The target was an AraC-type DNA-binding protein from Actinomycetes, possibly a single domain of it. Its binding site combined a largely hydrophobic helical patch with neighbouring strands and loops bearing several basic side chains.

Target sequence: MDPLDELRALVLGAVGVGGVRKVRVLDDITLTTVDEPLPPRSAMTGPSFAVVAQGVKRTTLNGIHHDYHAGQYLVVPLDLPVTGQALVASPDAPLVVLSMTLNTHAIAPLLLETGVPAKTSTPTGLATSDASPELLDPVVRLLRVLDRPDDLRVLAPGYRREILWRLLTGEQGPLVRQIGTTDGHLGHIARAIRWLRENYAAPVSVAELAKVAGMSESTFHRHFRSATSMTPIEYRQQIRLQRARVLLAAGTTSVAEAGYLVGYESASQFNREYRRAFGVSPGAHRSAVPTASSGSGHRPR

Starting minibinder, 77 residues: SEDEKLKKKLFKKAEIYHDYEKFKNDPDYKKILEDLFKTGFFLYRRGVLSEKEIRKIIELLFDALQKVMEDEDEDSF

Folding the sequences together gives this model.
Amino acid sequence: MDPLDELRALVLGAVGVGGVRKVRVLDDITLTTVDEPLPPRSAMTGPSFAVVAQGVKRTTLNGIHHDYHAGQYLVVPLDLPVTGQALVASPDAPLVVLSMTLNTHAIAPLLLETGVPAKTSTPTGLATSDASPELLDPVVRLLRVLDRPDDLRVLAPGYRREILWRLLTGEQGPLVRQIGTTDGHLGHIARAIRWLRENYAAPVSVAELAKVAGMSESTFHRHFRSATSMTPIEYRQQIRLQRARVLLAAGTTSVAEAGYLVGYESASQFNREYRRAFGVSPGAHRSAVPTASSGSGHRPR
Amino acid sequence: SEDEKLKKKLFKKAEIYHDYEKFKNDPDYKKILEDLFKTGFFLYRRGVLSEKEIRKIIELLFDALQKVMEDEDEDSF
């Protein structure tokens, strides 16, 4: 059986179809189906890969679109403010996606075993690649054992390791190697991003961020833009805006409270930047969230 | 007072429910997190929680709420 066809069937069987359905089946694996095209929605996404088994997904970083269809995958190498969108989906042929988180502690041992250089130049930005049968096979095998607890416990670590190896030796291997490298340029930028995630509400200077990253200011500016497609200040603005959106969607704050608590000193600046980022005002976005009963604001009940 | 009892209960529950890994499979988890935020902002507006205290509630619970909501919002609509 074609592993891509089997991946599609396994995800559909596990998740079903109807609106947006998303199930975290393992700590690091999420399965998603979407039955209609959806407008873009911004989210802060950590290091991960996503493979499409049916339909077309669009991932956007800083205005650059990456469309990937059945049999293609994309790697996010850092915590990045990406926009995700279902471009091609229908009830009869829903968008079908598997996502897996990637982390340094899982990848680094493989790099040490193989002697692959820890520090390599890496392409910037996001890209799509074709998923080989060799990559799809361990993904499918992992999904087959989800309902077999003894097999899952014993075999899943091996399947995860094989998935990582195929990513490392595949077209996006240089990018995946950098996720596994603490002393590389990506690792230094990741440290600055981590600091920003923890300190986004406070004033911060580029000099402080460069010090955190262990770089001169000029080197830091260049590498940060190369890795993220934005300036450090733009990145912090994205963190603030993403956190404000979560607070507003939870229905718990006023617009003024959300803006203030995420670090904006000016309500007009908050409104302007929120509209620029999300296409709607924060007040209209809060009103556009479905009227809540005790159910999820994201899914129909 | 009742407000002070509610404040103590809020912090106790926040210390329990911040643990996403423990509760991620509870179908009510998202609602529990949202209700804790609502209680926190209710008390903040009444002056029972200081600005420092509401920020502490946000910091404690935000990552869990974000994970629950990001899992549902990874593919935009």

Every binding outcome here, like every structure, came from prediction rather than measurement.

At the start, binder F37 and F41 on helix 2 and I58, F62, L65 and M69 on helix 3 covered the patch around target V246, L247, T252 and L261. Binder R45, E51, R55 and D63 added polar contacts, and the tail reached target L38 and R41. Each round was compared with the baseline, the best design up to that point.

Round 1 predicted that, with E72Q engineered into the binder, the target would find it an unchanged partner. Neither glutamate nor glutamine made a lasting contact from this helix 3 position, so the charge appeared dispensable.

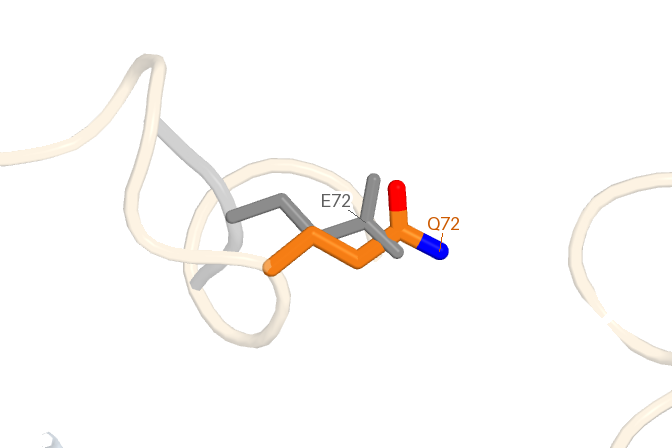
E72Q, with the old side chain in gray and the new in orange; target residues, blue in close-ups, are too distant to appear. Here and below, any dashes link polar atoms that lie close in one sampled model; the text counts only contacts that most of the models share.

Round 2, note on S76N: predicted binding stayed put. The tail serine had no stable contact, and the asparagine formed a backbone hydrogen bond to target K22 in a shifted pose, without evident benefit.

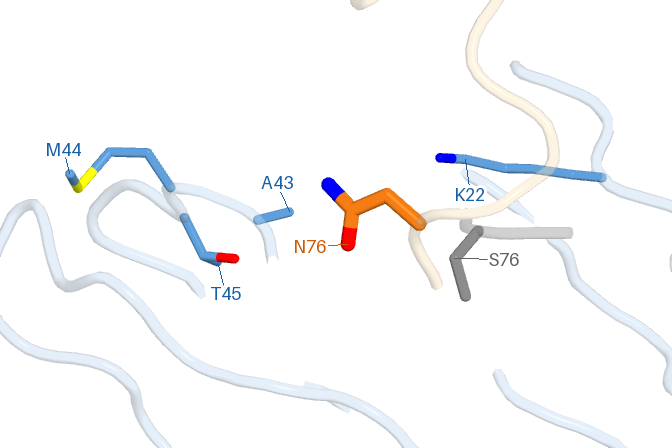
S76N beside target K22, A43, M44 and T45.

For the E70Q variant in round 3, modelled binding persisted essentially unchanged. This helix 3 residue kept its backbone hydrogen bond to target K22, which requires no particular side chain, and added one to the backbone of target M44.

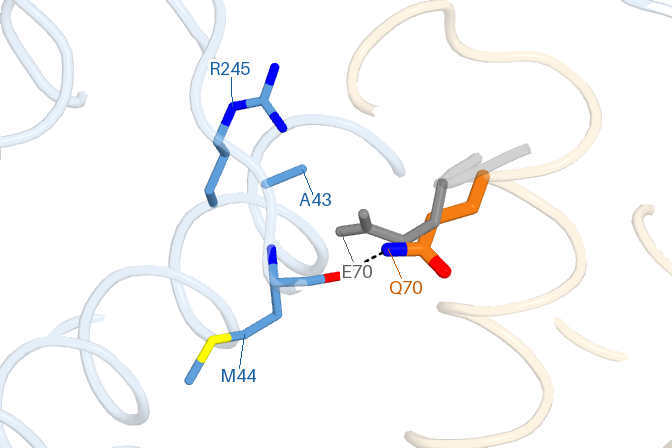
E70Q with target A43, M44 and R245.

Round 4 examined E34N+F77Y, and the computed result was parity with the baseline. On helix 2, E34 had grazed target A250 and T252, while the shorter asparagine held no contact. The terminal aromatic ring moved from target L38 to K22, apparently an even trade.

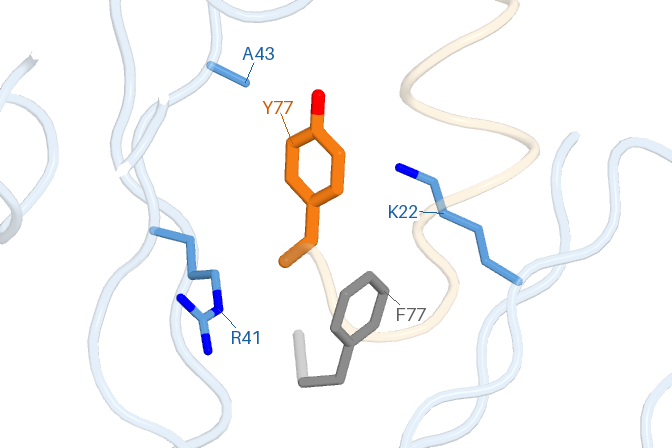
F77Y near target K22, R41 and A43.

Engineered into the baseline in round 5, E74L+F77Y preserved predicted binding. Leucine gave a previously unengaged tail position a contact with target V20, and residue 77 exchanged target L38 for A50, K57 and S99. The same tyrosine had now settled in different places, suggesting a mobile tail.

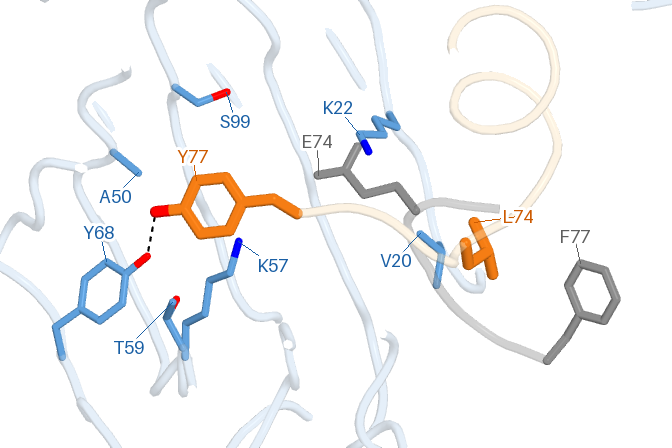
E74L and F77Y with target residues including V20, A50, K57 and S99.

Round 6 evaluated R55K+L65F, which neither helped nor hurt computed binding. On helix 3, lysine still lay against target L261 but lacked arginine's hydrogen bond to its backbone. Residue 65 moved from target V246 to A250, and binder I58 left target L261. Both mutations conserved the side chain's general character, which may explain the tolerance.

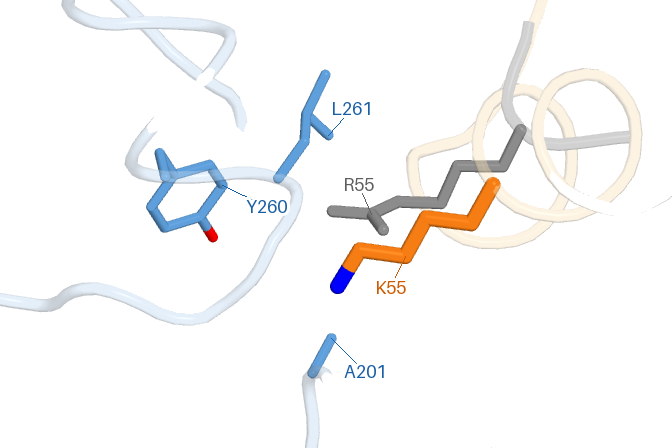
R55K beside target A201, Y260 and L261.

With K31H+K38L in round 7, the target was expected to find the binder an unchanged partner. On helix 2, position 31 stayed out of contact. K38 had skimmed target A250, G251 and T252, whereas leucine rested on target T252 and S293, closer packing that brought no clear advantage.

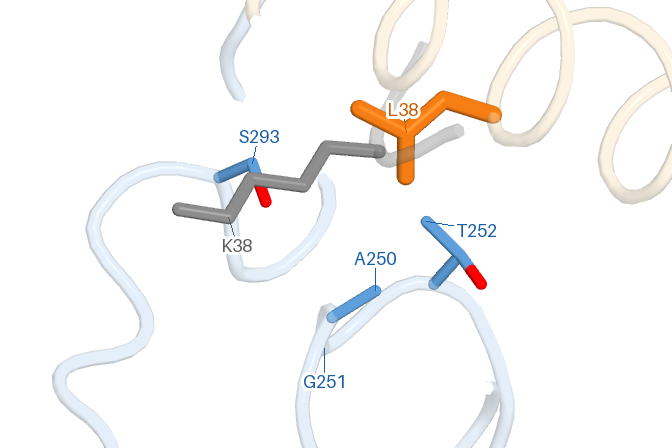
K38L with target A250, G251, T252 and S293.

Round 8, note on F37N+R45N: predicted binding went down. From helix 2, F37 had covered target L247 and T252, while R45 had hydrogen-bonded to the target T252 backbone and formed a salt bridge with target E257. The variant could not be placed reliably, so its contacts were unknown. Short, neutral asparagines probably replaced neither the ring's surface nor the arginine's reach and charge, but the two effects were not separated.

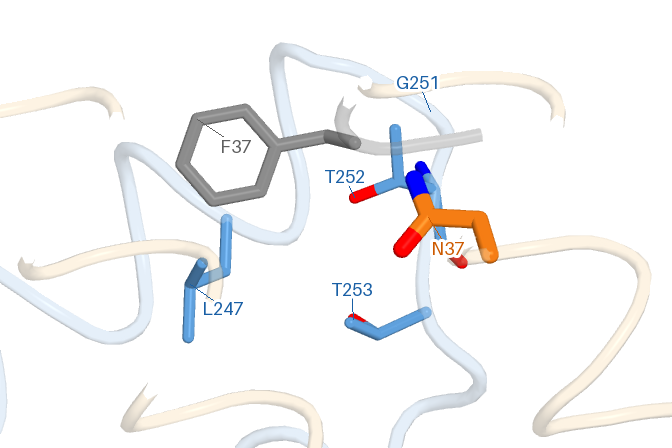
F37N, overlaid on the earlier pose, with target L247, G251, T252 and T253.

For S76F in round 9, computed binding held about level. The previously free tail position now lay against target V34, K57, Q85 and L95. Meanwhile binder F41 gained target L247 and binder F37 lost target T252. The contacts did not explain why so much added packing achieved so little.

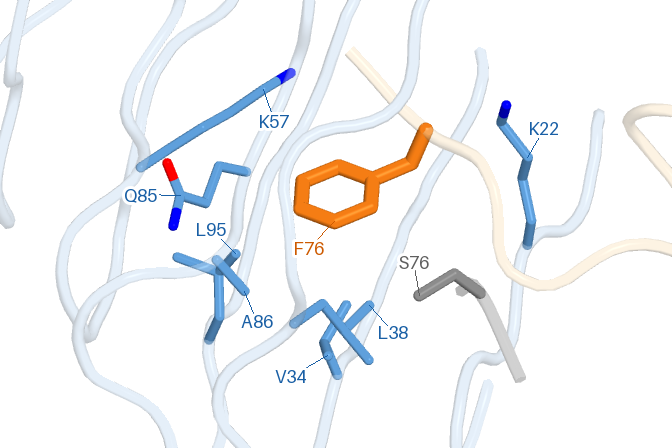
S76F among target residues including V34, K57, Q85 and L95.

Round 10 examined F77V, and the prediction was parity with the baseline. Valine touched target K57 where phenylalanine had touched target L38, suggesting that the terminus did not need a ring. The starting design remained the baseline.

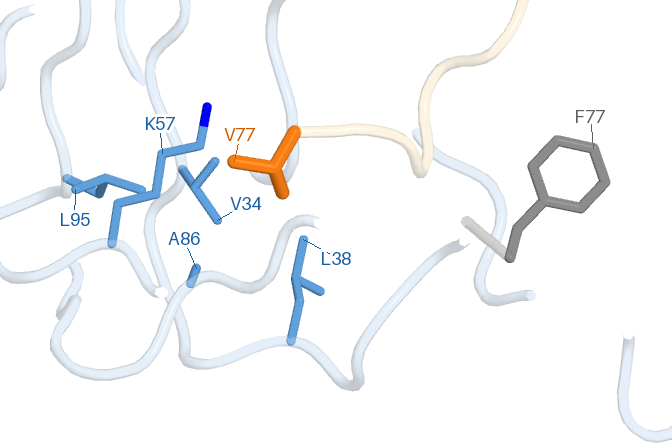
F77V with target V34, L38, K57, A86 and L95.

Introduced in round 11, E34I tightened predicted binding by a large margin and was carried forward. Glutamate had only brushed target A250 and T252, whereas isoleucine packed against A250. A branched hydrocarbon plausibly suited that alanine's methyl group better than a polar side chain, consistent with asparagine bringing no gain in round 4. Binder I54, L65 and F77 also picked up target L261, A250 and G84, respectively, although some contacts lapsed, including the salt bridge from binder D63 to target R243.

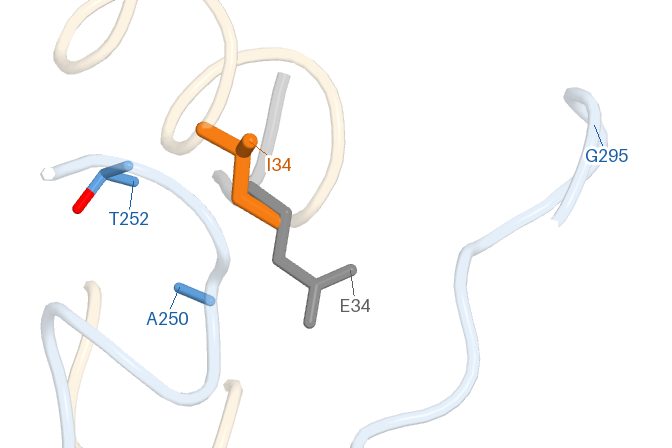
E34I beside target A250, T252 and G295.

Round 12 evaluated D71Q+D75F, which helped modelled binding, and both mutations joined the baseline. Residue 71 on helix 3 gave up its salt bridge to target R24. In the tail, residue 75 left a salt bridge with target R41 and set its new ring against target R245, V246 and A249. Covering more of the hydrophobic patch was a plausible cause, though neither mutation was tested alone.

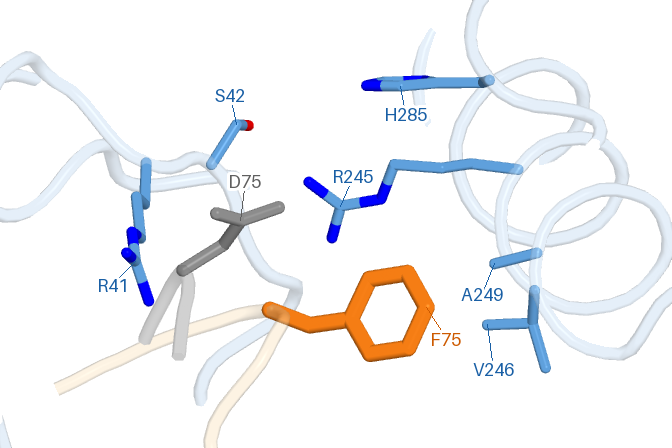
D75F with target residues including R41, R245, V246 and A249.

With E21N+R55V in round 13, the target was predicted to find the binder a looser partner. Asparagine removed a binder loop charge that had sat near the likewise negative target D27. Valine, however, hardly reached target L261, which arginine had both leaned on and hydrogen-bonded. Since lysine had been tolerated, lost length at 55 seemed the likelier cause.

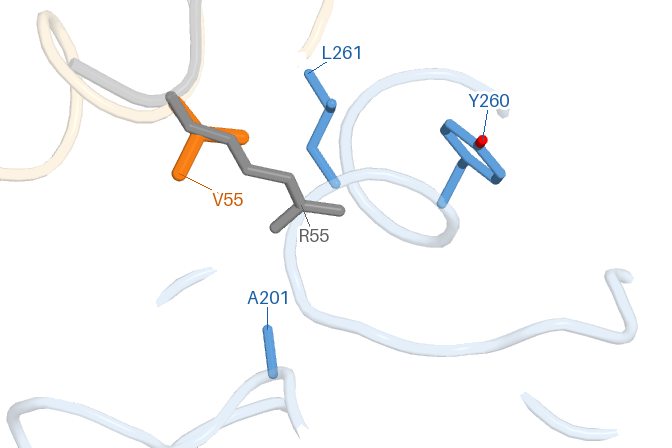
R55V near target A201, Y260 and L261.

Round 14, note on E59V: computed binding went down. Glutamate had no regular partner at this helix 3 position, and valine met target E198. Binder R55 and D63 gained contacts, but binder F41 and R45 lost their packing against target E257, and binder F62 lost target L247. The new contact may have come at the expense of the fit elsewhere.

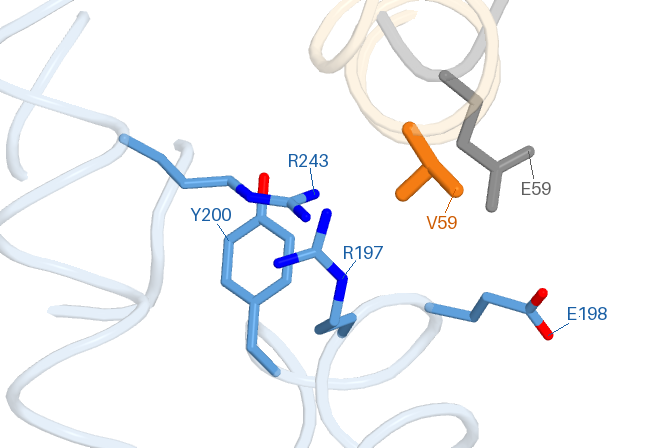
E59V with target R197, E198, Y200 and R243.

For E59V+F62G in round 15, predicted binding improved, and the pair entered the baseline. The formerly unengaged position 59 now reached target E198 and Y200. F62 had lain across target R243, V246 and L247, while glycine scarcely met R243 and V246. The pose shifted, and binder K24 gained contacts with target R24 and D27. Because E59V alone had done harm, F62G made the difference in that background, perhaps because removing the ring let helix 3 resettle. F62G alone was not tested.

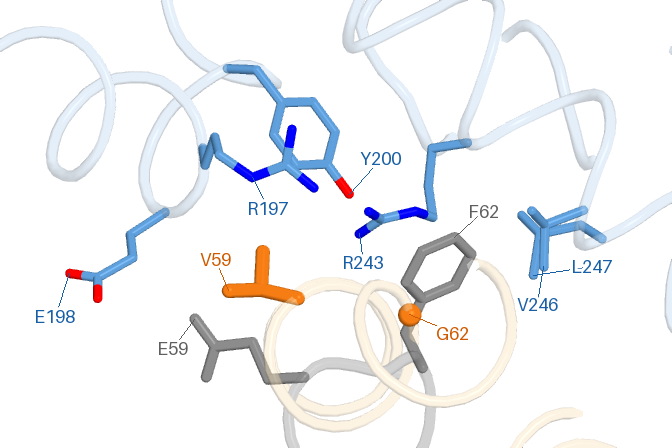
E59V and F62G with target R197, E198, Y200, R243, V246 and L247.

Round 16 examined R55G+E70D, and the modelled result was a loss relative to the baseline. Glycine gave up arginine's packing on target A201 and L261 and its hydrogen bonds to the target Y260 and L261 backbones. Residue 70 kept target A43 and M44 but traded its bond to target K22 for a salt bridge with target R245. The pose moved, and binder I34 and I54 came away from target A250 and L261. This again suggested a need for length at 55, without isolating it.

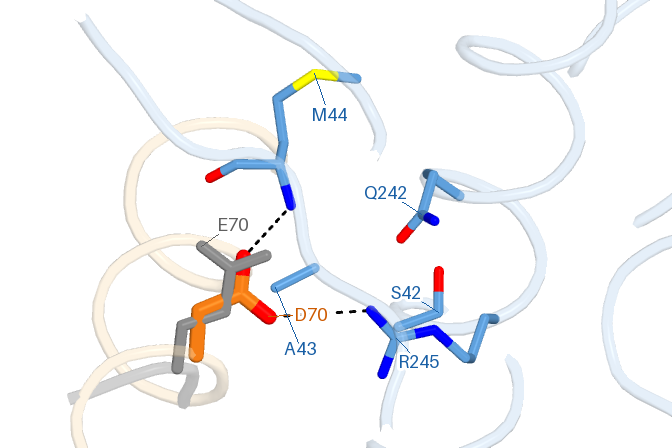
E70D beside target S42, A43, M44, Q242 and R245.

Engineered into the baseline in round 17, Q71D+F77I preserved predicted binding and was not retained. Q71 had by now come to rest on target R24, and aspartate restored the salt bridge there. Isoleucine kept target G84, Q85 and A86 but lost the ring's contacts with target T32, V34, L38, K57 and L95. Either the effects offset each other or neither position mattered much.

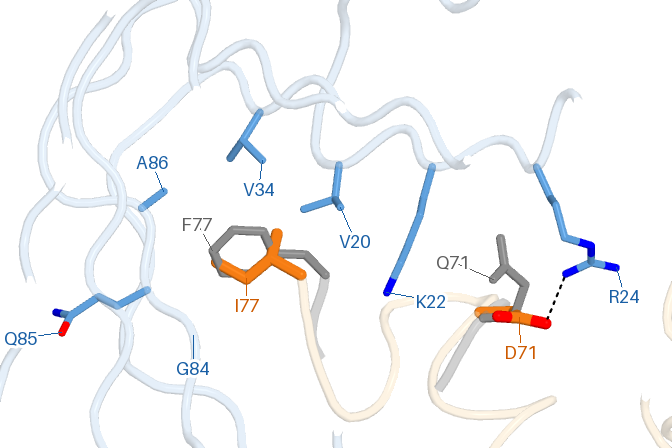
Q71D and F77I with target residues including R24, G84, Q85 and A86.

The best design overall was that of round 15, carrying E34I+E59V+F62G+D71Q+D75F. It was predicted to bind far better than the start, with a confidently modelled interface.

Final sequence: SEDEKLKKKLFKKAEIYHDYEKFKNDPDYKKILIDLFKTGFFLYRRGVLSEKEIRKIIVLLGDALQKVMEQEDEFSF

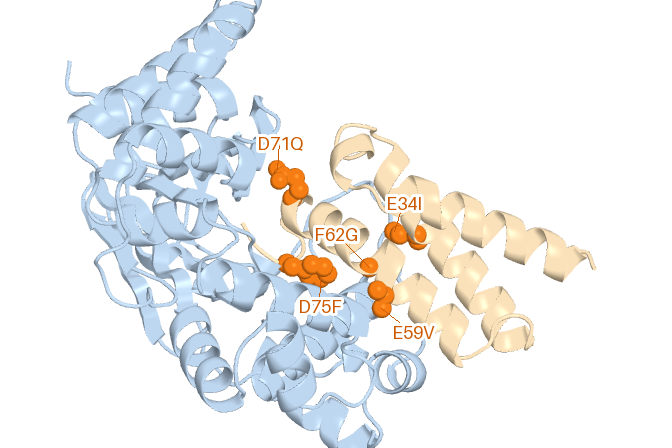
The final complex, with the target in pale blue, the binder in pale orange and side chains that differ from the start as orange spheres.

The predictions favored broad hydrophobic coverage of the target's helical patch, from V246, L247, A249 and A250 across to L261. On the binder, this meant isoleucine at 34, the clearest single gain, together with aromatic rings at 37, 41 and probably 75, supported by I54, I58, L65 and M69. Around that core they favored long, basic side chains: binder R45 facing target E257, and arginine or lysine at binder 55 reaching target L261. Valine at binder 59 was favored only alongside glycine at 62.

The changes to avoid, by the same predictions, were short polar residues at binder 37 and 45 together, V59 with the bulky F62 still present, and probably a short side chain at 55. Binder positions 72, 74, 76 and 77 tolerated the substitutions tried, and extra tail contacts with the target's strands brought no predicted gain.